The surface this binder covers on the bacterial fertility inhibition FinO-like protein is mostly β-strand, with a helix at one side and loops around it. Hydrophobic and polar side chains lie side by side on the strands, bordered by several lysines.

The target sequence: MPVVGKMEVIIKISEFPEDVKTITNNWKEFVVEADGKQITITAKPKMFNKIEQAKQQFPQWVAAINGKIGDMDEKGFSLVDASIQVFEKKPKPEAATQLAS

The starting design, a 76-residue minibinder: SPEVLIMSIDEARSLIEEVLKEPDAFSIPVDGRRYVFASDGRIYVVEIDENGKAIVYIYSPSDPERDEIIEELFFN

In silico complex, binder last:
């Protein structure tokens, strides 16, 4: 018998997902491709809104997506009830440390 | 600069569990450290020293080193 373990994964995306569906209880469902796998993500509206706000507010951003791993198949797996935080890419200070005229 | 705390593993676990009670808080393990992204924008970094004690670094939202952590973890 195999020992019992816990699987955790972080999915990072920097683009707004395509074909976002609204499912039961107004949760959002979308698919991302990561490392050759199709990952089906479901998230509460408040979590998904963080990605909507990032797209609206920041020229570059990343969403870090973590959740419970659900159904798996040969194509990939699901992440259920995802936790989402978004981080903006802040511009680097200009390489010149002096004022250019 | 982060606030640095040294505590037992059990104390660190309890601290992190409390931070993770917020709906949008999460953590990820990277290279023997655990990064915890609190709902209030703090980042906690937890590692275990040679003596089995937890070292907890706490970065406030205004700390420039927080931005460096984000760049390293997410924007490489």
């Amino acid at each position: 018998m195999p020992v019992v373990g816990k699987m955790e994964v972080i999915i990072k995306i920097s683009e707004f997902p395509e074909d976002v569906k609204t499912i039961t209880n107004n949760w959002k469902e979308f698919v991302v491709e990561a490392d050759g796998k199709q990952i089906t993500i479901t998230a509460k509206p408040k979590m998904f809104n963080k990605i909507e706000q990032a797209k609206q507010q920041f020229p570059q951003w990343v969403a870090a997506i973590n959740g419970k791993i659900g159904d798996m198949d040969e194509k990939g797996f699901s992440l259920v009830d995802a936790s989402i935080q978004v981080f903006e890419k802040k511009p680097k200070p200009e390489a010149a440390t002096q004022l250019a005229s | 600069s982060p606030e640095v705390l040294i505590m037992s593993i059990d104390e660190a676990r309890s601290l992190i569990e409390e931070v993770l009670k917020e709906p949008d808080a999460f953590s990820i393990p990277v290279d023997g450290r655990r990064y915890v992204f609190a709902s209030d924008g703090r980042i906690y970094v937890v590692e275990i020293d040679e003596n089995g004690k937890a070292i907890v670094y706490i970065y406030s939202p205004s700390d420039p080193e927080r931005d460096e952590i984000i760049e390293e973890l997410f924007f490489n």

The structures and binding changes described here all come from computation, and none is measured. Each mutant is made from, and compared with, the best design so far, which I call the template.

P23Y/F74Y is predicted to make a worse binder. In the template, binder Pro23 grazes target Met47 and Ser83 from a loop, while Phe74 in the binder's second helix rests on target Lys12, Val62 and Phe87. The mutant cannot be placed confidently on the target. A hydroxyl may be unwelcome in that largely nonpolar contact, but either mutation could be responsible.

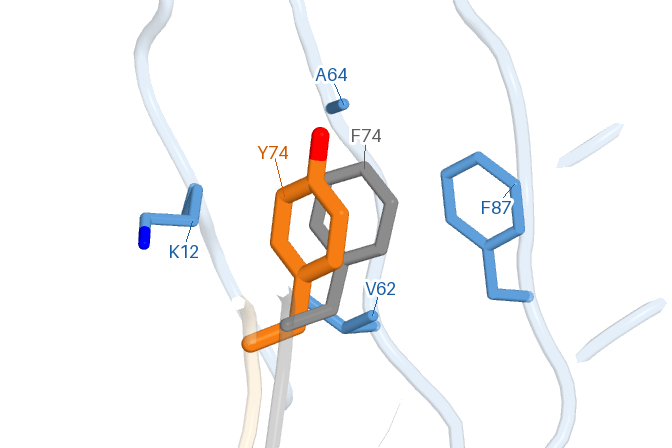
F74Y, with the old side chain in gray, the new one in orange, and target Lys12, Val62, Ala64 and Phe87 in blue. Only one of the repeated predictions is pictured each time, with dashes for its possible hydrogen bonds; the discussion ignores those that don't recur across predictions.

If the binder acquires F74G alone, the complex is expected to be less stable. Glycine leaves no side chain to cover target Lys12, Val62 and Phe87, and no reliable pose emerges. Lost packing is the likely cause, perhaps compounded by glycine's tendency to loosen a helix.

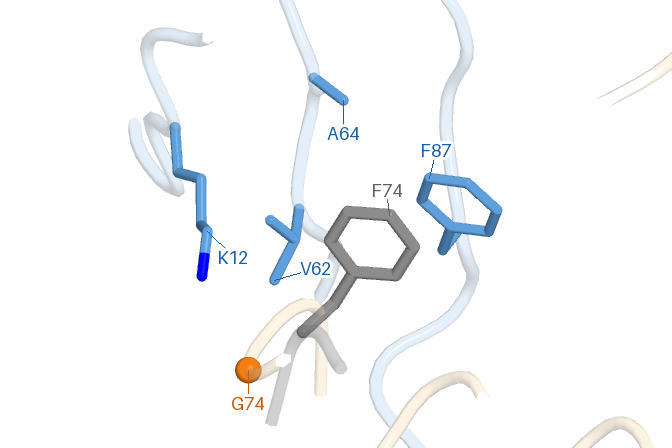
F74G beside target Lys12, Val62, Ala64 and Phe87.

With D67E/F74M/F75G, predicted affinity falls. All three sit in the binder's second helix, where Asp67 forms a salt bridge with target Lys90 and Phe75 extends Phe74's packing across target Trp61, Val62, Phe87, Glu88 and Lys89. The mutant's placement is uncertain. I suspect the loss of both rings, though the effects cannot be separated.

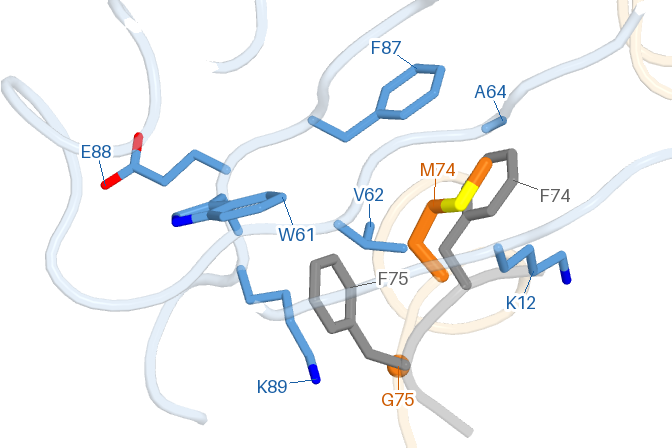
F74M and F75G against target Lys12, Trp61, Val62, Phe87 and Lys89.

According to the model, I70F greatly decreases binding. Binder Ile70, in the same helix, leans on target Phe87, and the mutant has no convincing docked position. Since phenylalanine is also hydrophobic, the trouble is probably size or shape.

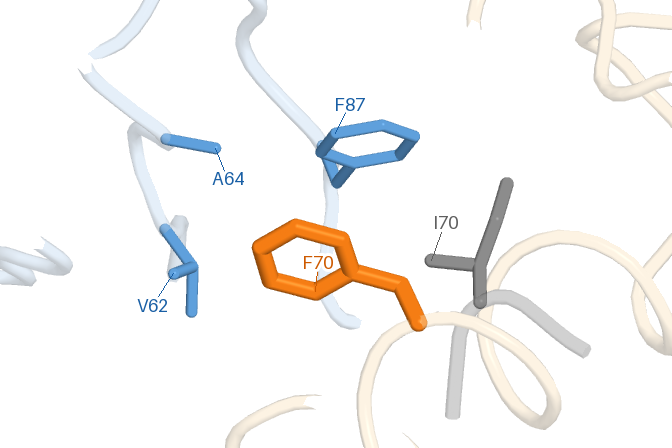
I70F near target Val62, Ala64 and Phe87.

Judged against the template, D24Y/F26Y gives much poorer predicted binding. The binder's loop residue Asp24 touches target Met47, pairs with Lys50 and makes a backbone hydrogen bond to Gln85. Phe26, in the binder's second strand, lies over target Ala64, Gln85 and Phe87. Lost charge pairing and crowding are both plausible, but there is no dependable pose to inspect.

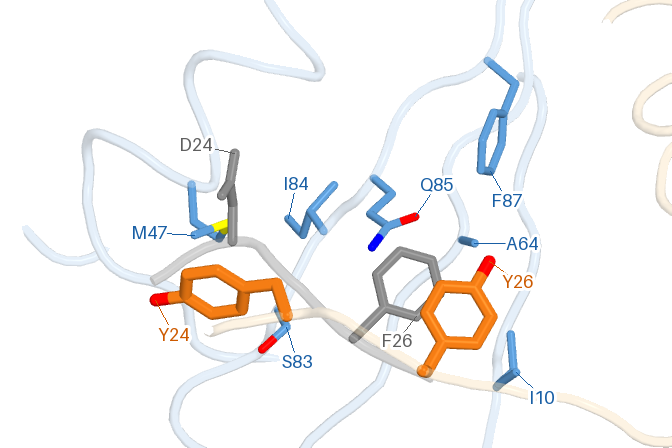
D24Y and F26Y among target Ile10, Met47, Ala64, Gln85 and Phe87.

As for F26N/F75H, modelled binding suffers badly. Both binder phenylalanines reach target Phe87 and its neighbours, and their replacement leaves the complex poorly defined. Smaller, more polar side chains presumably cover this hydrophobic surface less well.

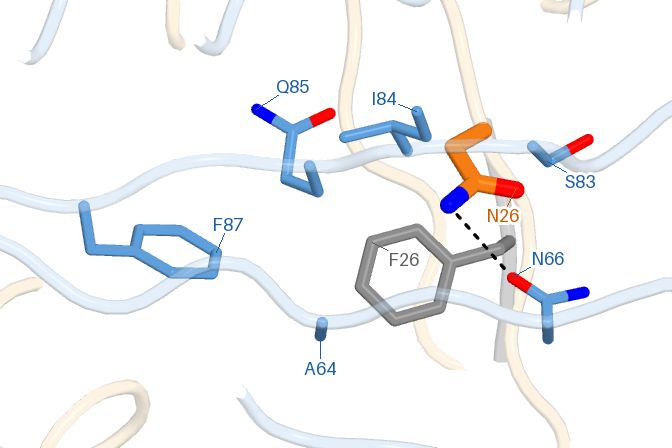
F26N beside target Ala64, Asn66, Ser83, Gln85 and Phe87.

P29A is predicted to make a better binder, and this mutant becomes the template. Pro29, in the binder's second strand, only brushes target Glu8, and alanine makes no lasting contact, so the contacts do not explain the gain. Perhaps the strand benefits from a less constrained backbone with a free amide NH.

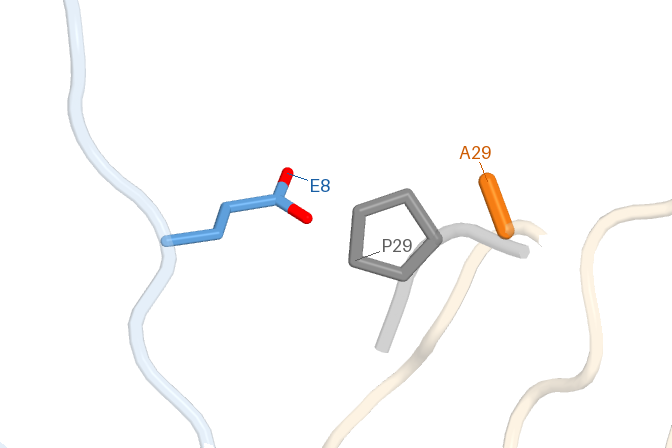
P29A near target Glu8.

If the binder now acquires A25G, the complex is expected to be far less stable. Binder Ala25 is a loop residue making only glancing contact with target Gln85, yet the mutant finds no settled pose. Glycine may make the loop too flexible to position its neighbours, Asp24 and Phe26.

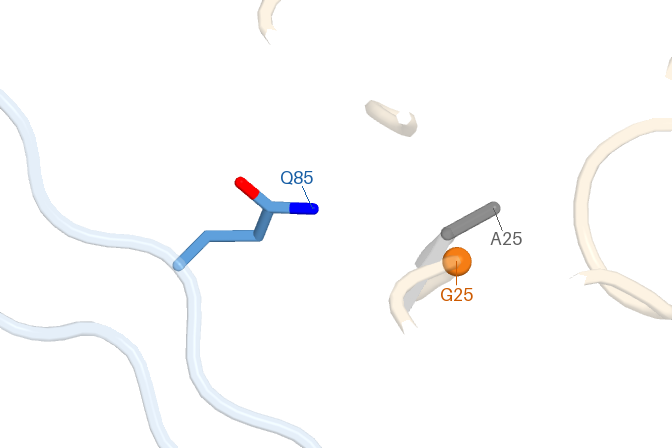
A25G near target Gln85.

With D24L/A38D/F74K, predicted affinity falls steeply. Leucine cannot keep binder Asp24's salt bridge to target Lys50. Ala38, in the binder's third strand, gains a charge beside its backbone hydrogen bond to target Gln85, and Phe74 gives way to a positive charge near target Lys12. Any of these could hurt, and the mutant's pose is too uncertain to say which.

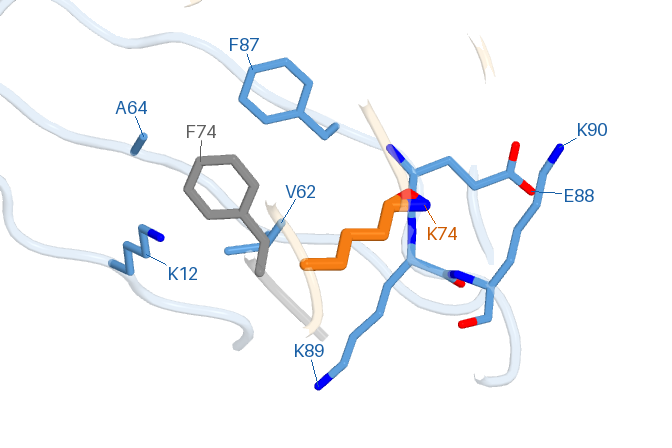
F74K among target Lys12, Val62, Ala64, Phe87 and Lys89.

According to the model, S14D/I70R/F75L sharply decreases binding. Ser14, in the binder's first helix, has no regular contact with the target, whereas Ile70 and Phe75 cover the patch around target Val62 and Phe87. No trustworthy complex results. A charge at position 70 and a smaller side chain at 75 are the likelier causes.

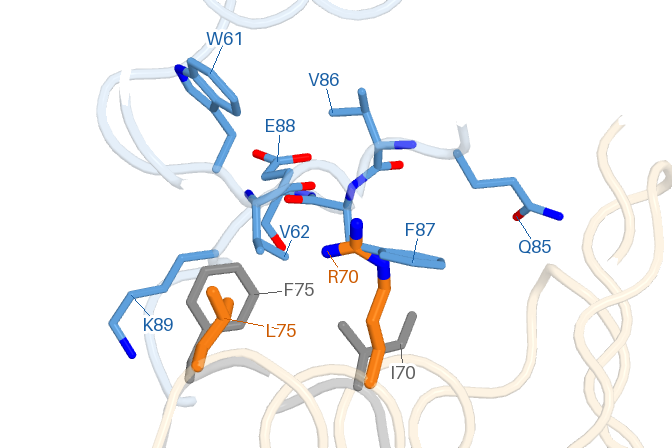
I70R and F75L, with the mutant laid onto the template's pose, near target Trp61, Val62, Phe87 and Lys89.

Judged against the template, I28F/D31E/E71Y gives much stronger predicted binding, and all three mutations are carried forward. In the binder's second strand, Phe28 packs against target Ile10, which Ile28 hardly reaches. In the second helix, Tyr71 trades the glutamate's salt bridge to target Lys89 for packing on Lys92. Binder loop position 31 makes no steady contact either way.

Elsewhere, binder Phe26 exchanges target Phe87 for Asn66, binder Ala29 gains a backbone hydrogen bond to target Glu8, and binder Glu68 meets target Pro93, while binder Asp67 stops packing on target Lys90. The new rings plausibly bury more nonpolar surface, but no single mutation can take the credit.

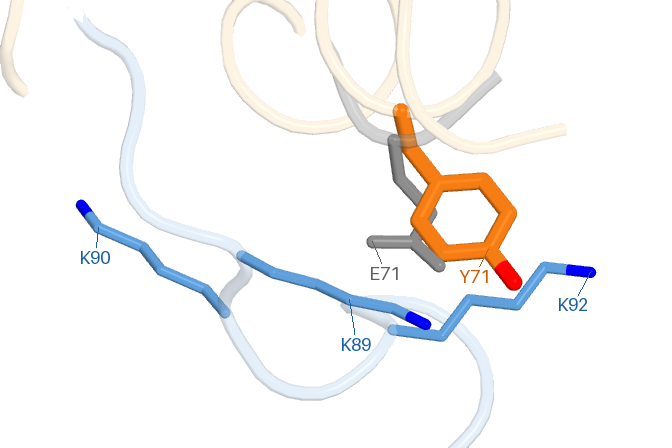
E71Y beside target Lys89, Lys90 and Lys92.

As for F26I/S39Q, modelled binding improves, and this becomes the template. Binder Ile26 keeps the phenylalanine's contacts with target Ala64, Asn66 and Gln85, giving up Ile10 and adding Ser83. Binder Ser27 gains a backbone hydrogen bond to target Asn66, while loop position 39 merely skims target Gln85 before and after. A β-branched residue may suit the strand, although Gln39 could also contribute.

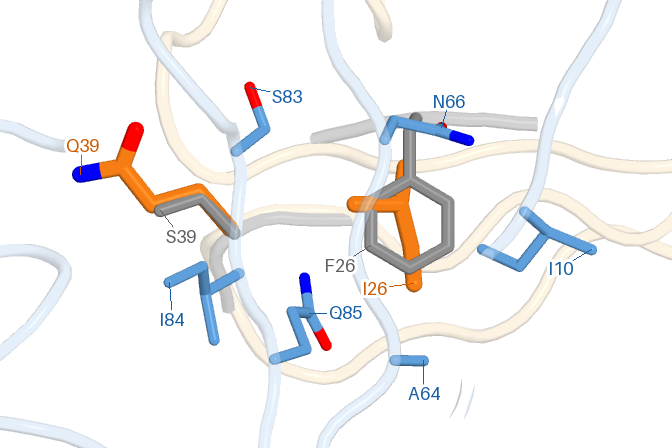
F26I and S39Q with target Ile10, Ala64, Asn66, Ser83 and Gln85.

Q39D/F74L is predicted to make a much worse binder. Binder Asp39 stays marginal against target Gln85, and Leu74 still meets target Lys12, Val62 and Phe87 but loses the phenylalanine's contact with Ala64. Binder Ile26 picks up target Ile84, and Ser27 loses its hydrogen bond to target Asn66. Leucine may underfill the site, though the new charge cannot be excluded as a cause.

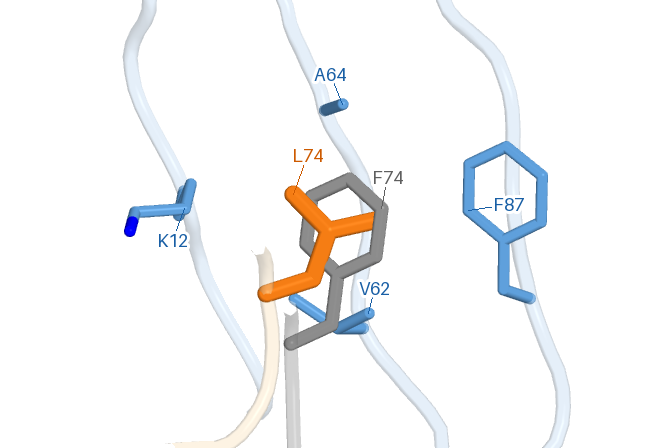
F74L against target Lys12, Val62, Ala64 and Phe87.

If the binder acquires F28L/D67E, the complex is expected to be far less stable. The mutations remove the ring lying on target Ile10 and lengthen the acid paired with target Lys90. With no secure pose, I can only infer that keeping hydrophobicity or charge is insufficient at one or both positions.

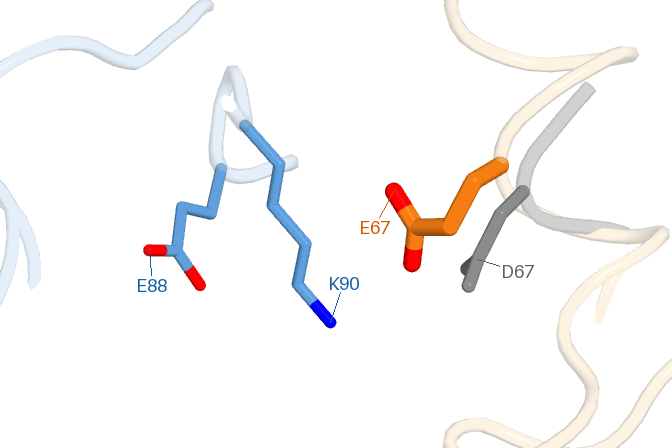
D67E near target Glu88 and Lys90.

With I26M/F28L, predicted affinity drops sharply. The binder's second strand loses its β-branched residue over target Ala64 and Asn66 and its ring on target Ile10, and the docking becomes uncertain. F28L is shared with the previous mutant, which casts suspicion on it without isolating it.

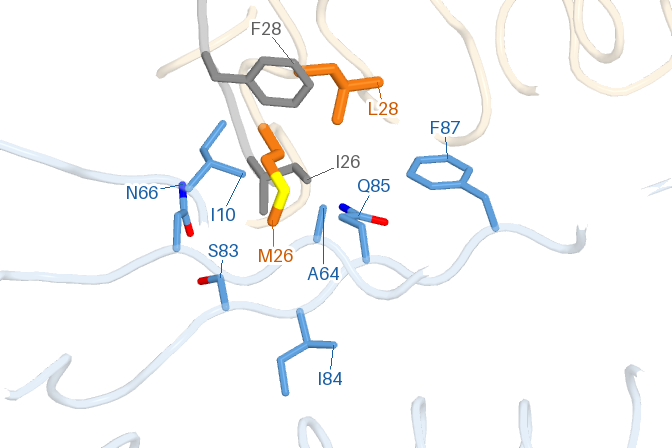
I26M and F28L among target Ile10, Ala64, Asn66, Ser83 and Gln85.

According to the model, P23L/A29V/R34T greatly decreases binding. In this template, binder Pro23 makes a backbone hydrogen bond to target Ser83, while target Glu8 lightly touches binder Ala29 and pairs with Arg34 of the binder's third strand. Threonine cannot keep that salt bridge, and losing proline may loosen the loop, but the mutant's contacts cannot be read with confidence.

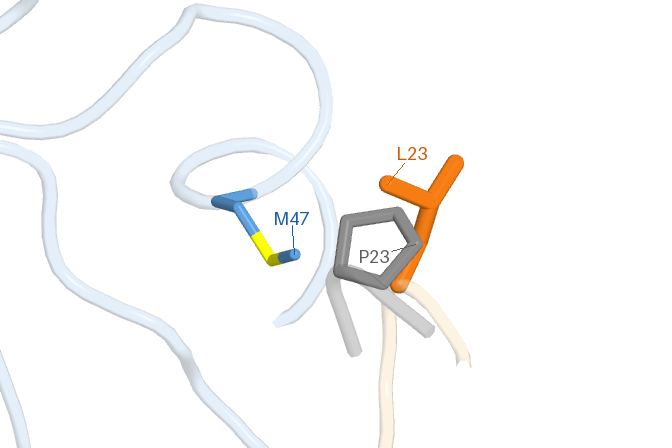
P23L near target Met47.

Judged against the template, F75L gives much weaker predicted binding. Binder Leu75 retains target Val62 and Lys89 but loses Trp61, Phe87 and Glu88. Binder Ser27 and Asp67 also lose their links to target Asn66 and Lys90, respectively. This single mutation suggests that the broad ring both fills its own site and helps seat the whole binder.

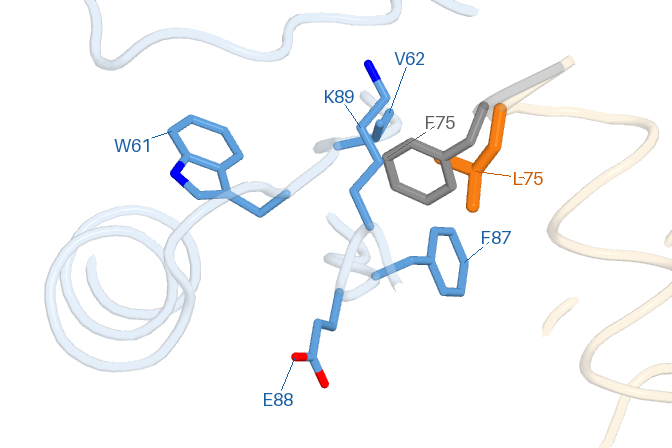
F75L against target Trp61, Val62, Phe87, Glu88 and Lys89.

The best design overall therefore carries F26I/I28F/P29A/D31E/S39Q/E71Y. Its interface is confidently modelled, and its predicted binding is far better than the starting design's.

Its sequence: SPEVLIMSIDEARSLIEEVLKEPDAISFAVEGRRYVFAQDGRIYVVEIDENGKAIVYIYSPSDPERDEIIYELFFN

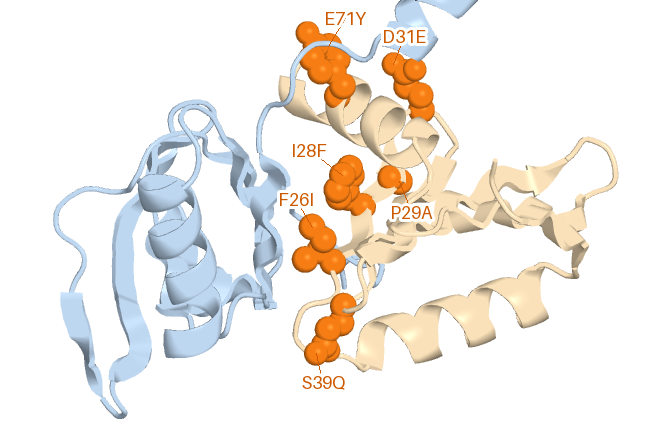
The final complex, with the target in pale blue, the binder in pale orange and the side chains that differ from the start as orange spheres.

The predictions favor a closely fitted hydrophobic cluster over target Val62 and Phe87, made of binder Ile70, Phe74 and Phe75. Around it, they favor isoleucine at binder position 26 over target Ala64 and Asn66, and aromatic rings at 28 and 71 against target Ile10 and Lys92, though each of these arrives alongside other mutations. Backbone hydrogen bonds tie binder Asp24, Phe37 and Ala38 to target Gln85, and binder Pro23, Ser27 and Leu73 to target Ser83, Asn66 and Lys12, respectively. Complementary charges complete the interface, with binder Asp24 and Asp67 facing target Lys50 and Lys90, and binder Arg34 facing target Glu8.

The clearest things to avoid in the binder, on these predictions, are glycine at 25 or 74, proline at 29, phenylalanine at 70 and leucine at 75. The combined mutants argue more tentatively against shrinking Phe28, disturbing those salt bridges, or putting polar or charged groups into the hydrophobic cluster.